# Shaping a nanobody against a DUF2132 domain

The site on this bacterial DUF2132 domain-containing protein mixes exposed hydrophobic side chains with acidic groups and open backbone, spread over helices and loops. A binder has to cover the greasy parts without burying polar atoms that lack a partner. Every structure and outcome here is a model prediction, and experiments might show different effects on binding.

Target sequence: MSYEVNYENNPLHGLGLKDLLVEIVDHYGFEILHAYLNINSFKTNPSIESSVKFLKKKEWAREKVEAFYLYEFKNLPRASDVQFGLAPRDRLIPEGELPGKPTELSLKDADRLREKRAQRTAKHHGRYSD

Starting nanobody (VHH): QVQLVESGGGLVQAGGSLRLSCAASGSTSRLIIVGWYRQAPGKQRDFLAVILYNGKARYADSVKGRFTISRDNAKNTAYLQMNSLKVEDTAVYYCAAEGSRNPDTDYWGQGTQVTVSS

Numbering is sequential along each chain, with no antibody scheme. Mutated residues always belong to the binder, and the partners they touch belong to the target. Each candidate is built on the template, the best design so far, and compared with it.

## The CDR3 tip and the CDR2 edge

The first candidate, P103L, replaces a CDR3 proline that has no lasting contact with the target. Computed binding goes up, and this becomes the template. The leucine lies against target Y7, L92 and P94, probably covering a hydrophobic patch that proline cannot reach.

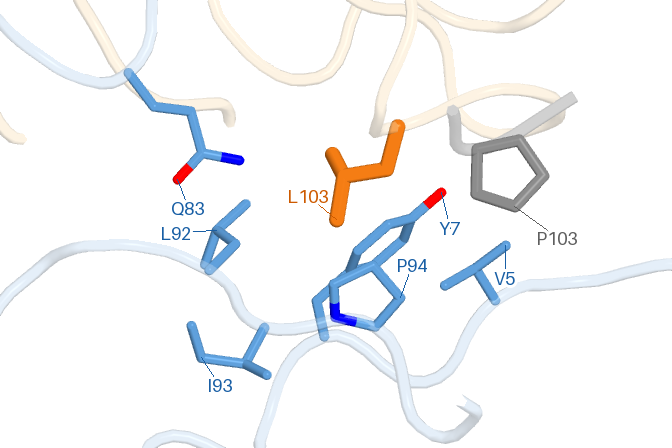
P103L near target Y7, L92 and P94, with the old side chain gray, the new one orange and target residues blue. Each close-up shows one of several predicted models, with close polar atoms joined by dashes; the text goes by what most predictions agree on, which may be fewer bonds.

R58N changes a CDR2 arginine that forms a salt bridge with target E63 and rests on L86. Computed binding goes down, so R58 stays. Asparagine hydrogen-bonds to the G85 backbone, but that apparently cannot repay the lost charge pair and packing.

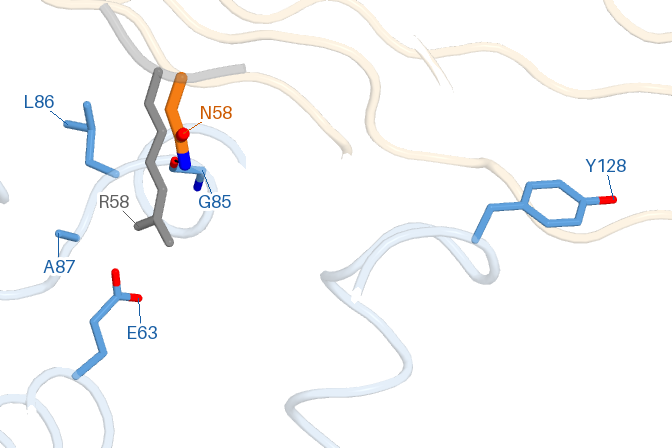
R58N with target E63, G85 and L86.

## The face over target Y7, V82 and L92

In I32L + G35L + L103F, I32 starts against target Y7, G35 grazes V82, and L103 covers Y7, L92 and P94. Computed binding goes down sharply and the template is kept. No reliable complex emerges. Added bulk at 35 or 103 may crowd the interface, but the effects cannot be separated.

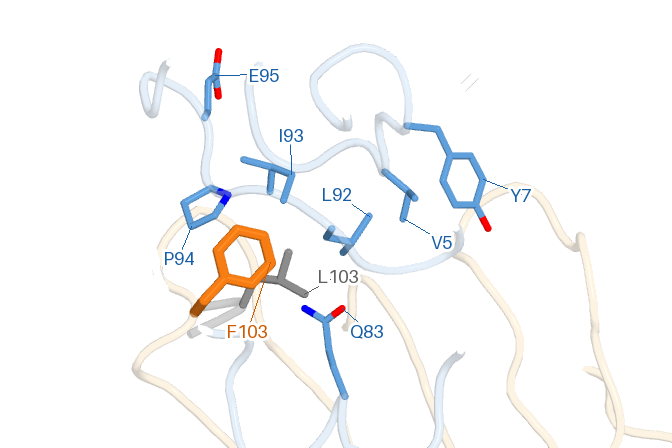
L103F with target Y7, L92 and P94.

K56R + S100N + D106Y alters a lysine paired with target D90, a serine with no steady partner, and an aspartate that hydrogen-bonds to S80 and the backbone of D81 and V82. Computed binding goes far down, with no dependable pose, and nothing is kept. Losing the aspartate's hydrogen bonds is a plausible cause, though it is not tested alone.

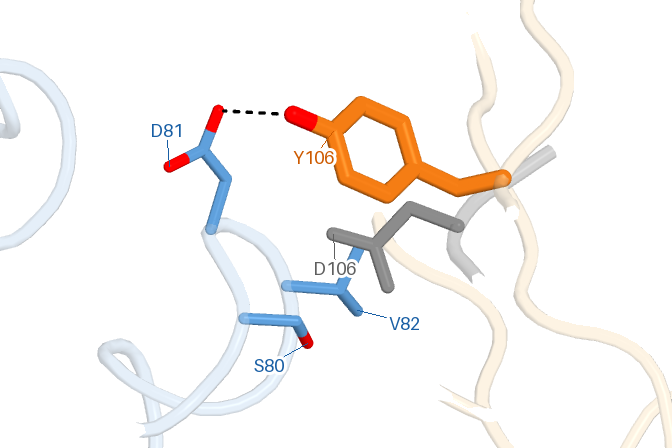
D106Y with target S80, D81 and V82.

L52I + R58L changes two CDR2 residues: L52 lies on target L92, and R58 on E63 and L86. The template stays, as computed binding goes down steeply and the pose becomes uncertain. Leucine cannot form the E63 salt bridge, and branching nearer the backbone at 52 may add to the cost.

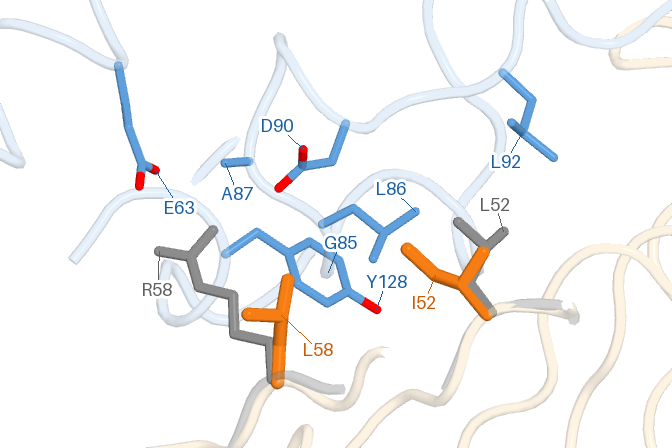
L52I + R58L overlaid on the template's pose, with target E63, L86 and L92.

I32V + D104K shortens the isoleucine on target Y7 and reverses the charge of a CDR3 residue with no steady contact. Computed binding goes up, and both mutations carry forward. V32 only brushes Y3, V5 and L92, while K104 lies along P94 and forms a salt bridge with E97. Charge complementarity is a likely reason, although neither mutation is isolated.

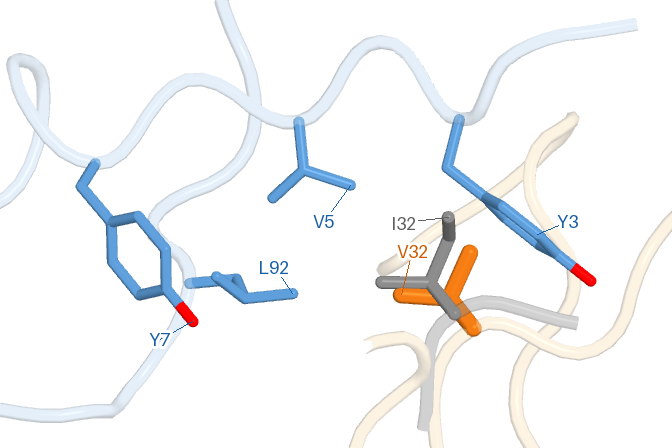
I32V with target Y3, V5, Y7 and L92.

## The target's N-terminus and the surface around L86

R30Y + R58Y puts tyrosines in place of two arginines, one on target M1 and Y3, the other on E63, L86 and A87. Computed binding goes down, leaving the template in place. Y30 scarcely reaches E4, and Y58 rests on L86 and D90 without the salt bridge. The binder shifts, gaining contacts at D81, V82 and L92 but losing others at G85, L86 and D90, seemingly a poor trade.

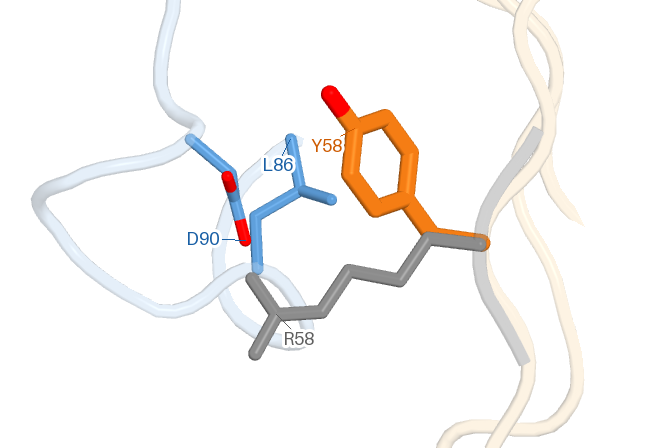
R58Y with target L86 and D90, the old binder overlaid on the new pose.

V50A + Y53T + E98R changes a valine on target G85 and L86, a tyrosine on Y3 and V5, and a glutamate hydrogen-bonded to S80 and Q83. The result is a large move down in computed binding, and all three are dropped. R98 keeps a bond to S80 and touches V82, but A50 hardly reaches L86 and T53 has no stable partner. Binder L52 also leaves L92, so lost packing probably contributes.

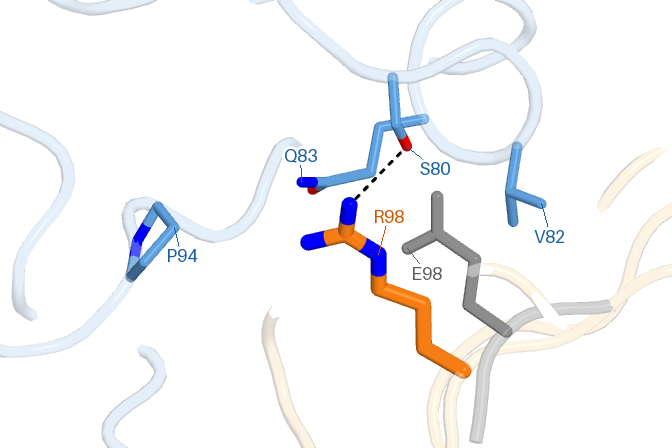
E98R with target S80, V82 and Q83.

G35N + R58I enlarges the glycine that skims target V82 and replaces the arginine on E63, L86 and A87. Computed binding goes down heavily, and the template stands. With no trustworthy pose, crowding at 35 and the missing salt bridge are only possible explanations.

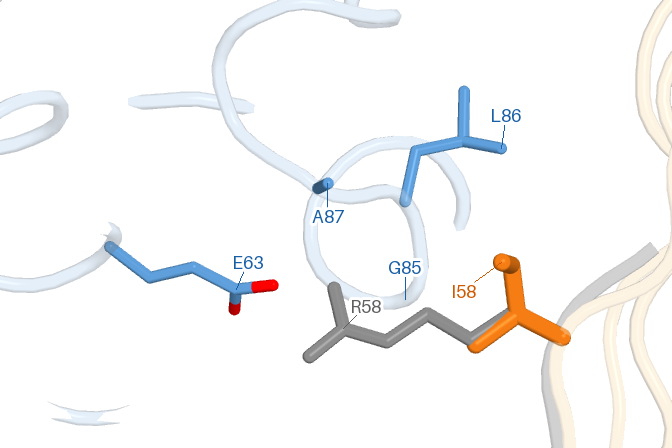
R58I overlaid on the template's pose, with target E63, L86 and A87.

R58G + L103E removes that same arginine side chain and makes an acid of the leucine on target L92 and P94. Computed binding goes far down, and neither is retained. The model finds no convincing complex, perhaps because one anchor is gone and another now presses a charge against hydrophobic surface.

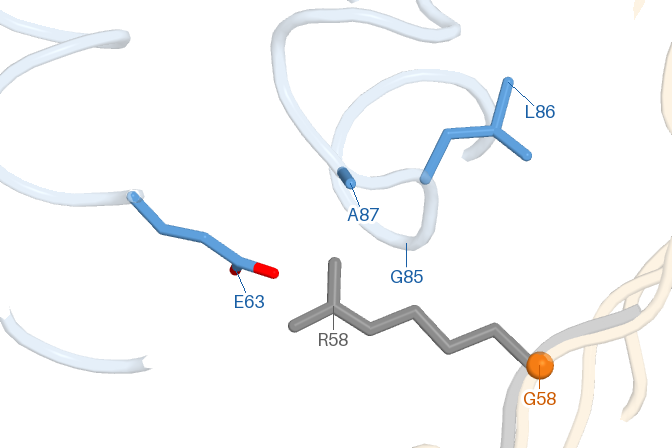
R58G overlaid on the template's pose, with target E63, L86 and A87.

## Around target V82 and L86

G35M + A96V enlarges two small residues that each just graze target V82. Computed binding goes down sharply, the pose is unreliable, and the template is unchanged. Such light contact need not mean spare room: larger side chains could obstruct V82 or disturb the nanobody's own packing.

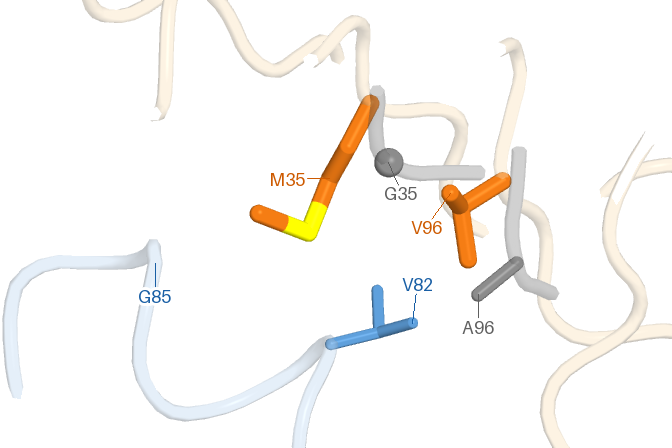
G35M + A96V with target V82 and G85.

G35S + N54D changes that glycine beside target V82 and an asparagine in faint contact with Y7. Computed binding holds about level, so the template stays. S35 touches V82 and hydrogen-bonds to its backbone, while D54 remains at the fringe of Y7. Binder D106 loses its bonds to the D81 and V82 backbone, so gains and losses may cancel.

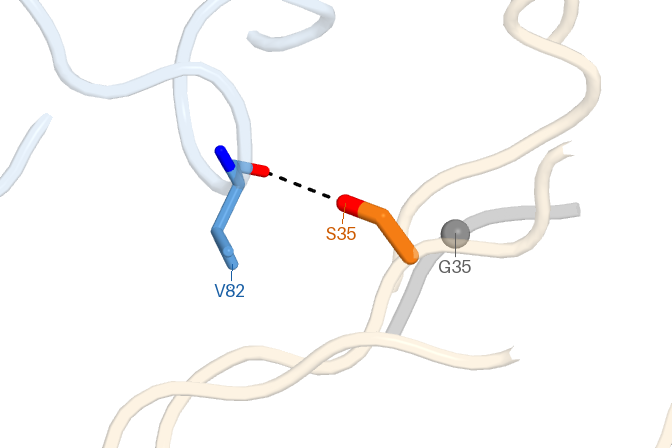
G35S with target V82.

L52F + R58T replaces the leucine spanning target Y7, L86 and L92, and the arginine on E63, L86 and A87. Computed binding goes down and the pair is set aside. In a shifted pose, F52 keeps Y7 and L92 but misses L86, which is all that T58 touches. Loss of the E63 salt bridge is again a likely factor.

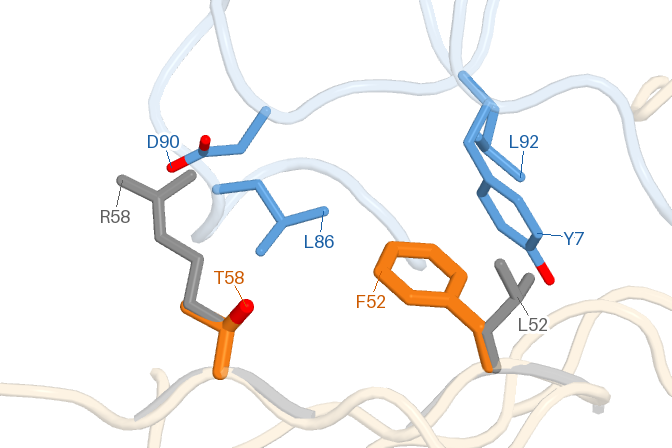
L52F + R58T with target Y7, L86 and L92, the old binder overlaid on the new pose.

I33V + E98V + S100A changes an isoleucine on target V82 and L86, the glutamate bonded to S80 and Q83, and a serine without a steady partner. Computed binding goes up, giving a new template. V33 keeps both contacts, V98 meets V82, and A100 brushes Y3 and V5. Target Q83 now bonds to the backbone of binder L103. Sparing a charge from burial beside V82 may help, but the gain belongs to the three together.

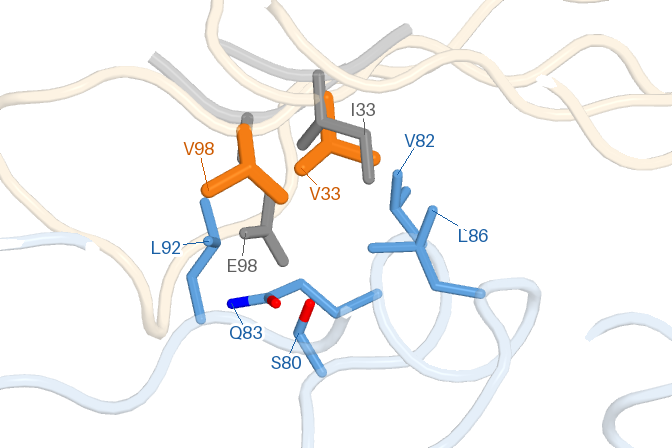
I33V + E98V with target S80, V82, Q83 and L86.

## The rim from target M1 to E97

R30I + N54D changes two residues that have no persistent target contact in the current template. Computed binding goes up, and both are adopted. The pose shifts: I30 covers M1 and Y3, while D54 touches V5 and hydrogen-bonds to Y7. Binder V32, L52 and Y53 also gain packing on Y3 or Y7, suggesting a better grip on the target's N-terminal segment. N54D brought no net gain alongside G35S, so its value may depend on context.

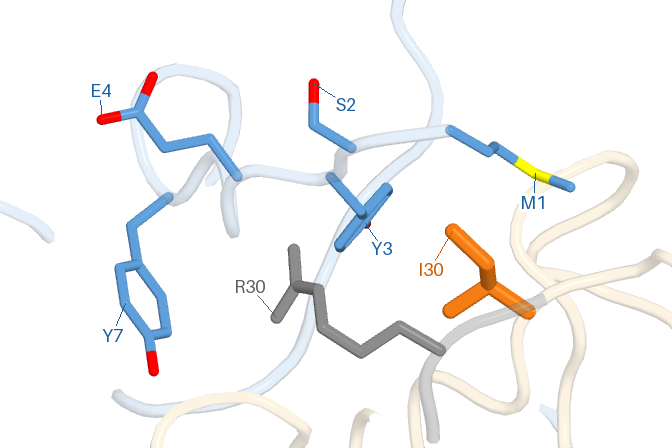
R30I with target M1, Y3 and Y7.

N102D + K104R changes an asparagine with no stable partner and the lysine that contacts target P94, E97 and the R78 backbone. Computed binding is essentially unchanged, and the template is retained. D102 finds no partner either. R104 lacks the R78 bond but preserves the packing and salt bridge, so either cation appears to serve.

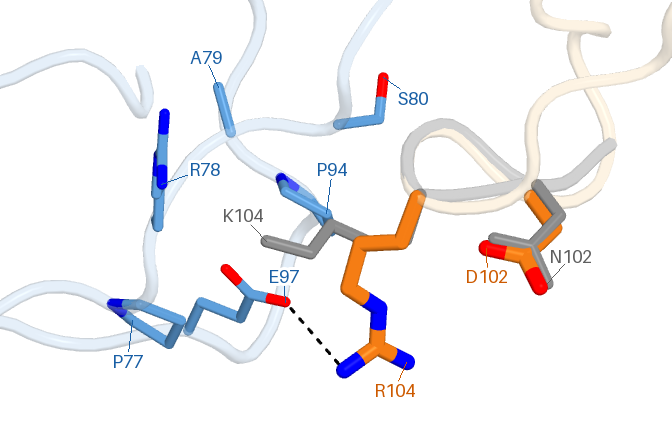
N102D + K104R with target R78, P94 and E97.

Y53W + D54E + D106E enlarges three residues: Y53 on target Y3 and V5, D54 on V5 and Y7, and D106 on S80, D81 and V82. Computed binding goes down, so none is kept. All three hold their partners, and W53 adds a bond to the Y3 backbone. However, binder L52 loses Y7 and L92, and K56 loses its bond to Y7. The larger side chains may displace their neighbors.

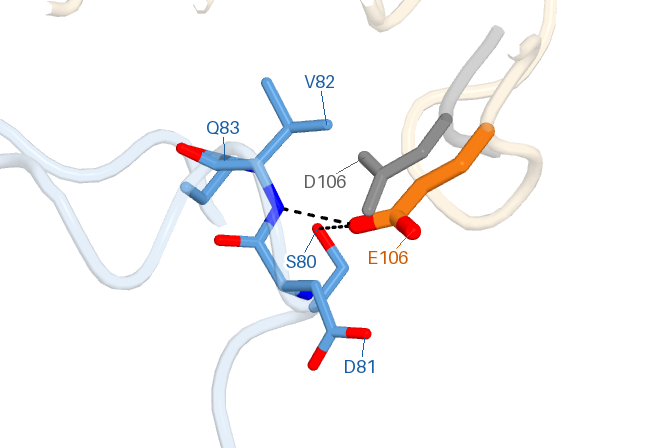
D106E with target S80, D81 and V82.

## The whole interface

The best design carries R30I + I32V + I33V + N54D + E98V + S100A + P103L + D104K. Its computed binding is far above that of the start, and its interface is predicted with confidence.

Final nanobody: QVQLVESGGGLVQAGGSLRLSCAASGSTSILVVVGWYRQAPGKQRDFLAVILYDGKARYADSVKGRFTISRDNAKNTAYLQMNSLKVEDTAVYYCAAVGARNLKTDYWGQGTQVTVSS

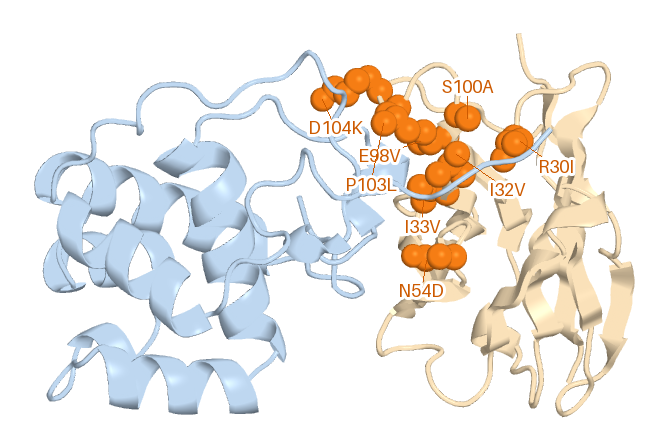
The final complex, with the target pale blue, the binder pale orange and the side chains that differ from the start as orange spheres.

## What this target wants

The predictions favor mostly modest hydrophobic side chains across the middle of the site. Binder V33 and V98 cover target V82, F47 and V50 cover G85, and L52 and L103 cover L92. Leucine at 103 is the only gain shown by a single mutation. At the target's N-terminus, binder I30, V32, Y53 and A100 gather around Y3, while D54 bonds to Y7.

Around this packing, they favor well-placed polar partners: arginine at 58 for target E63, lysine or arginine at 104 for E97, lysine at 56 near D90, and aspartate at 106 for S80 and the following backbone, despite the nearby charge of D81.

The predictions argue against replacing R58, since every candidate that does so loses computed binding. Evidence from combined mutations also cautions against anything larger than serine at 35, trimming V50 and Y53, an acid or aromatic at 103, and enlarging D106. An added contact is not enough to expect stronger binding when it displaces existing ones.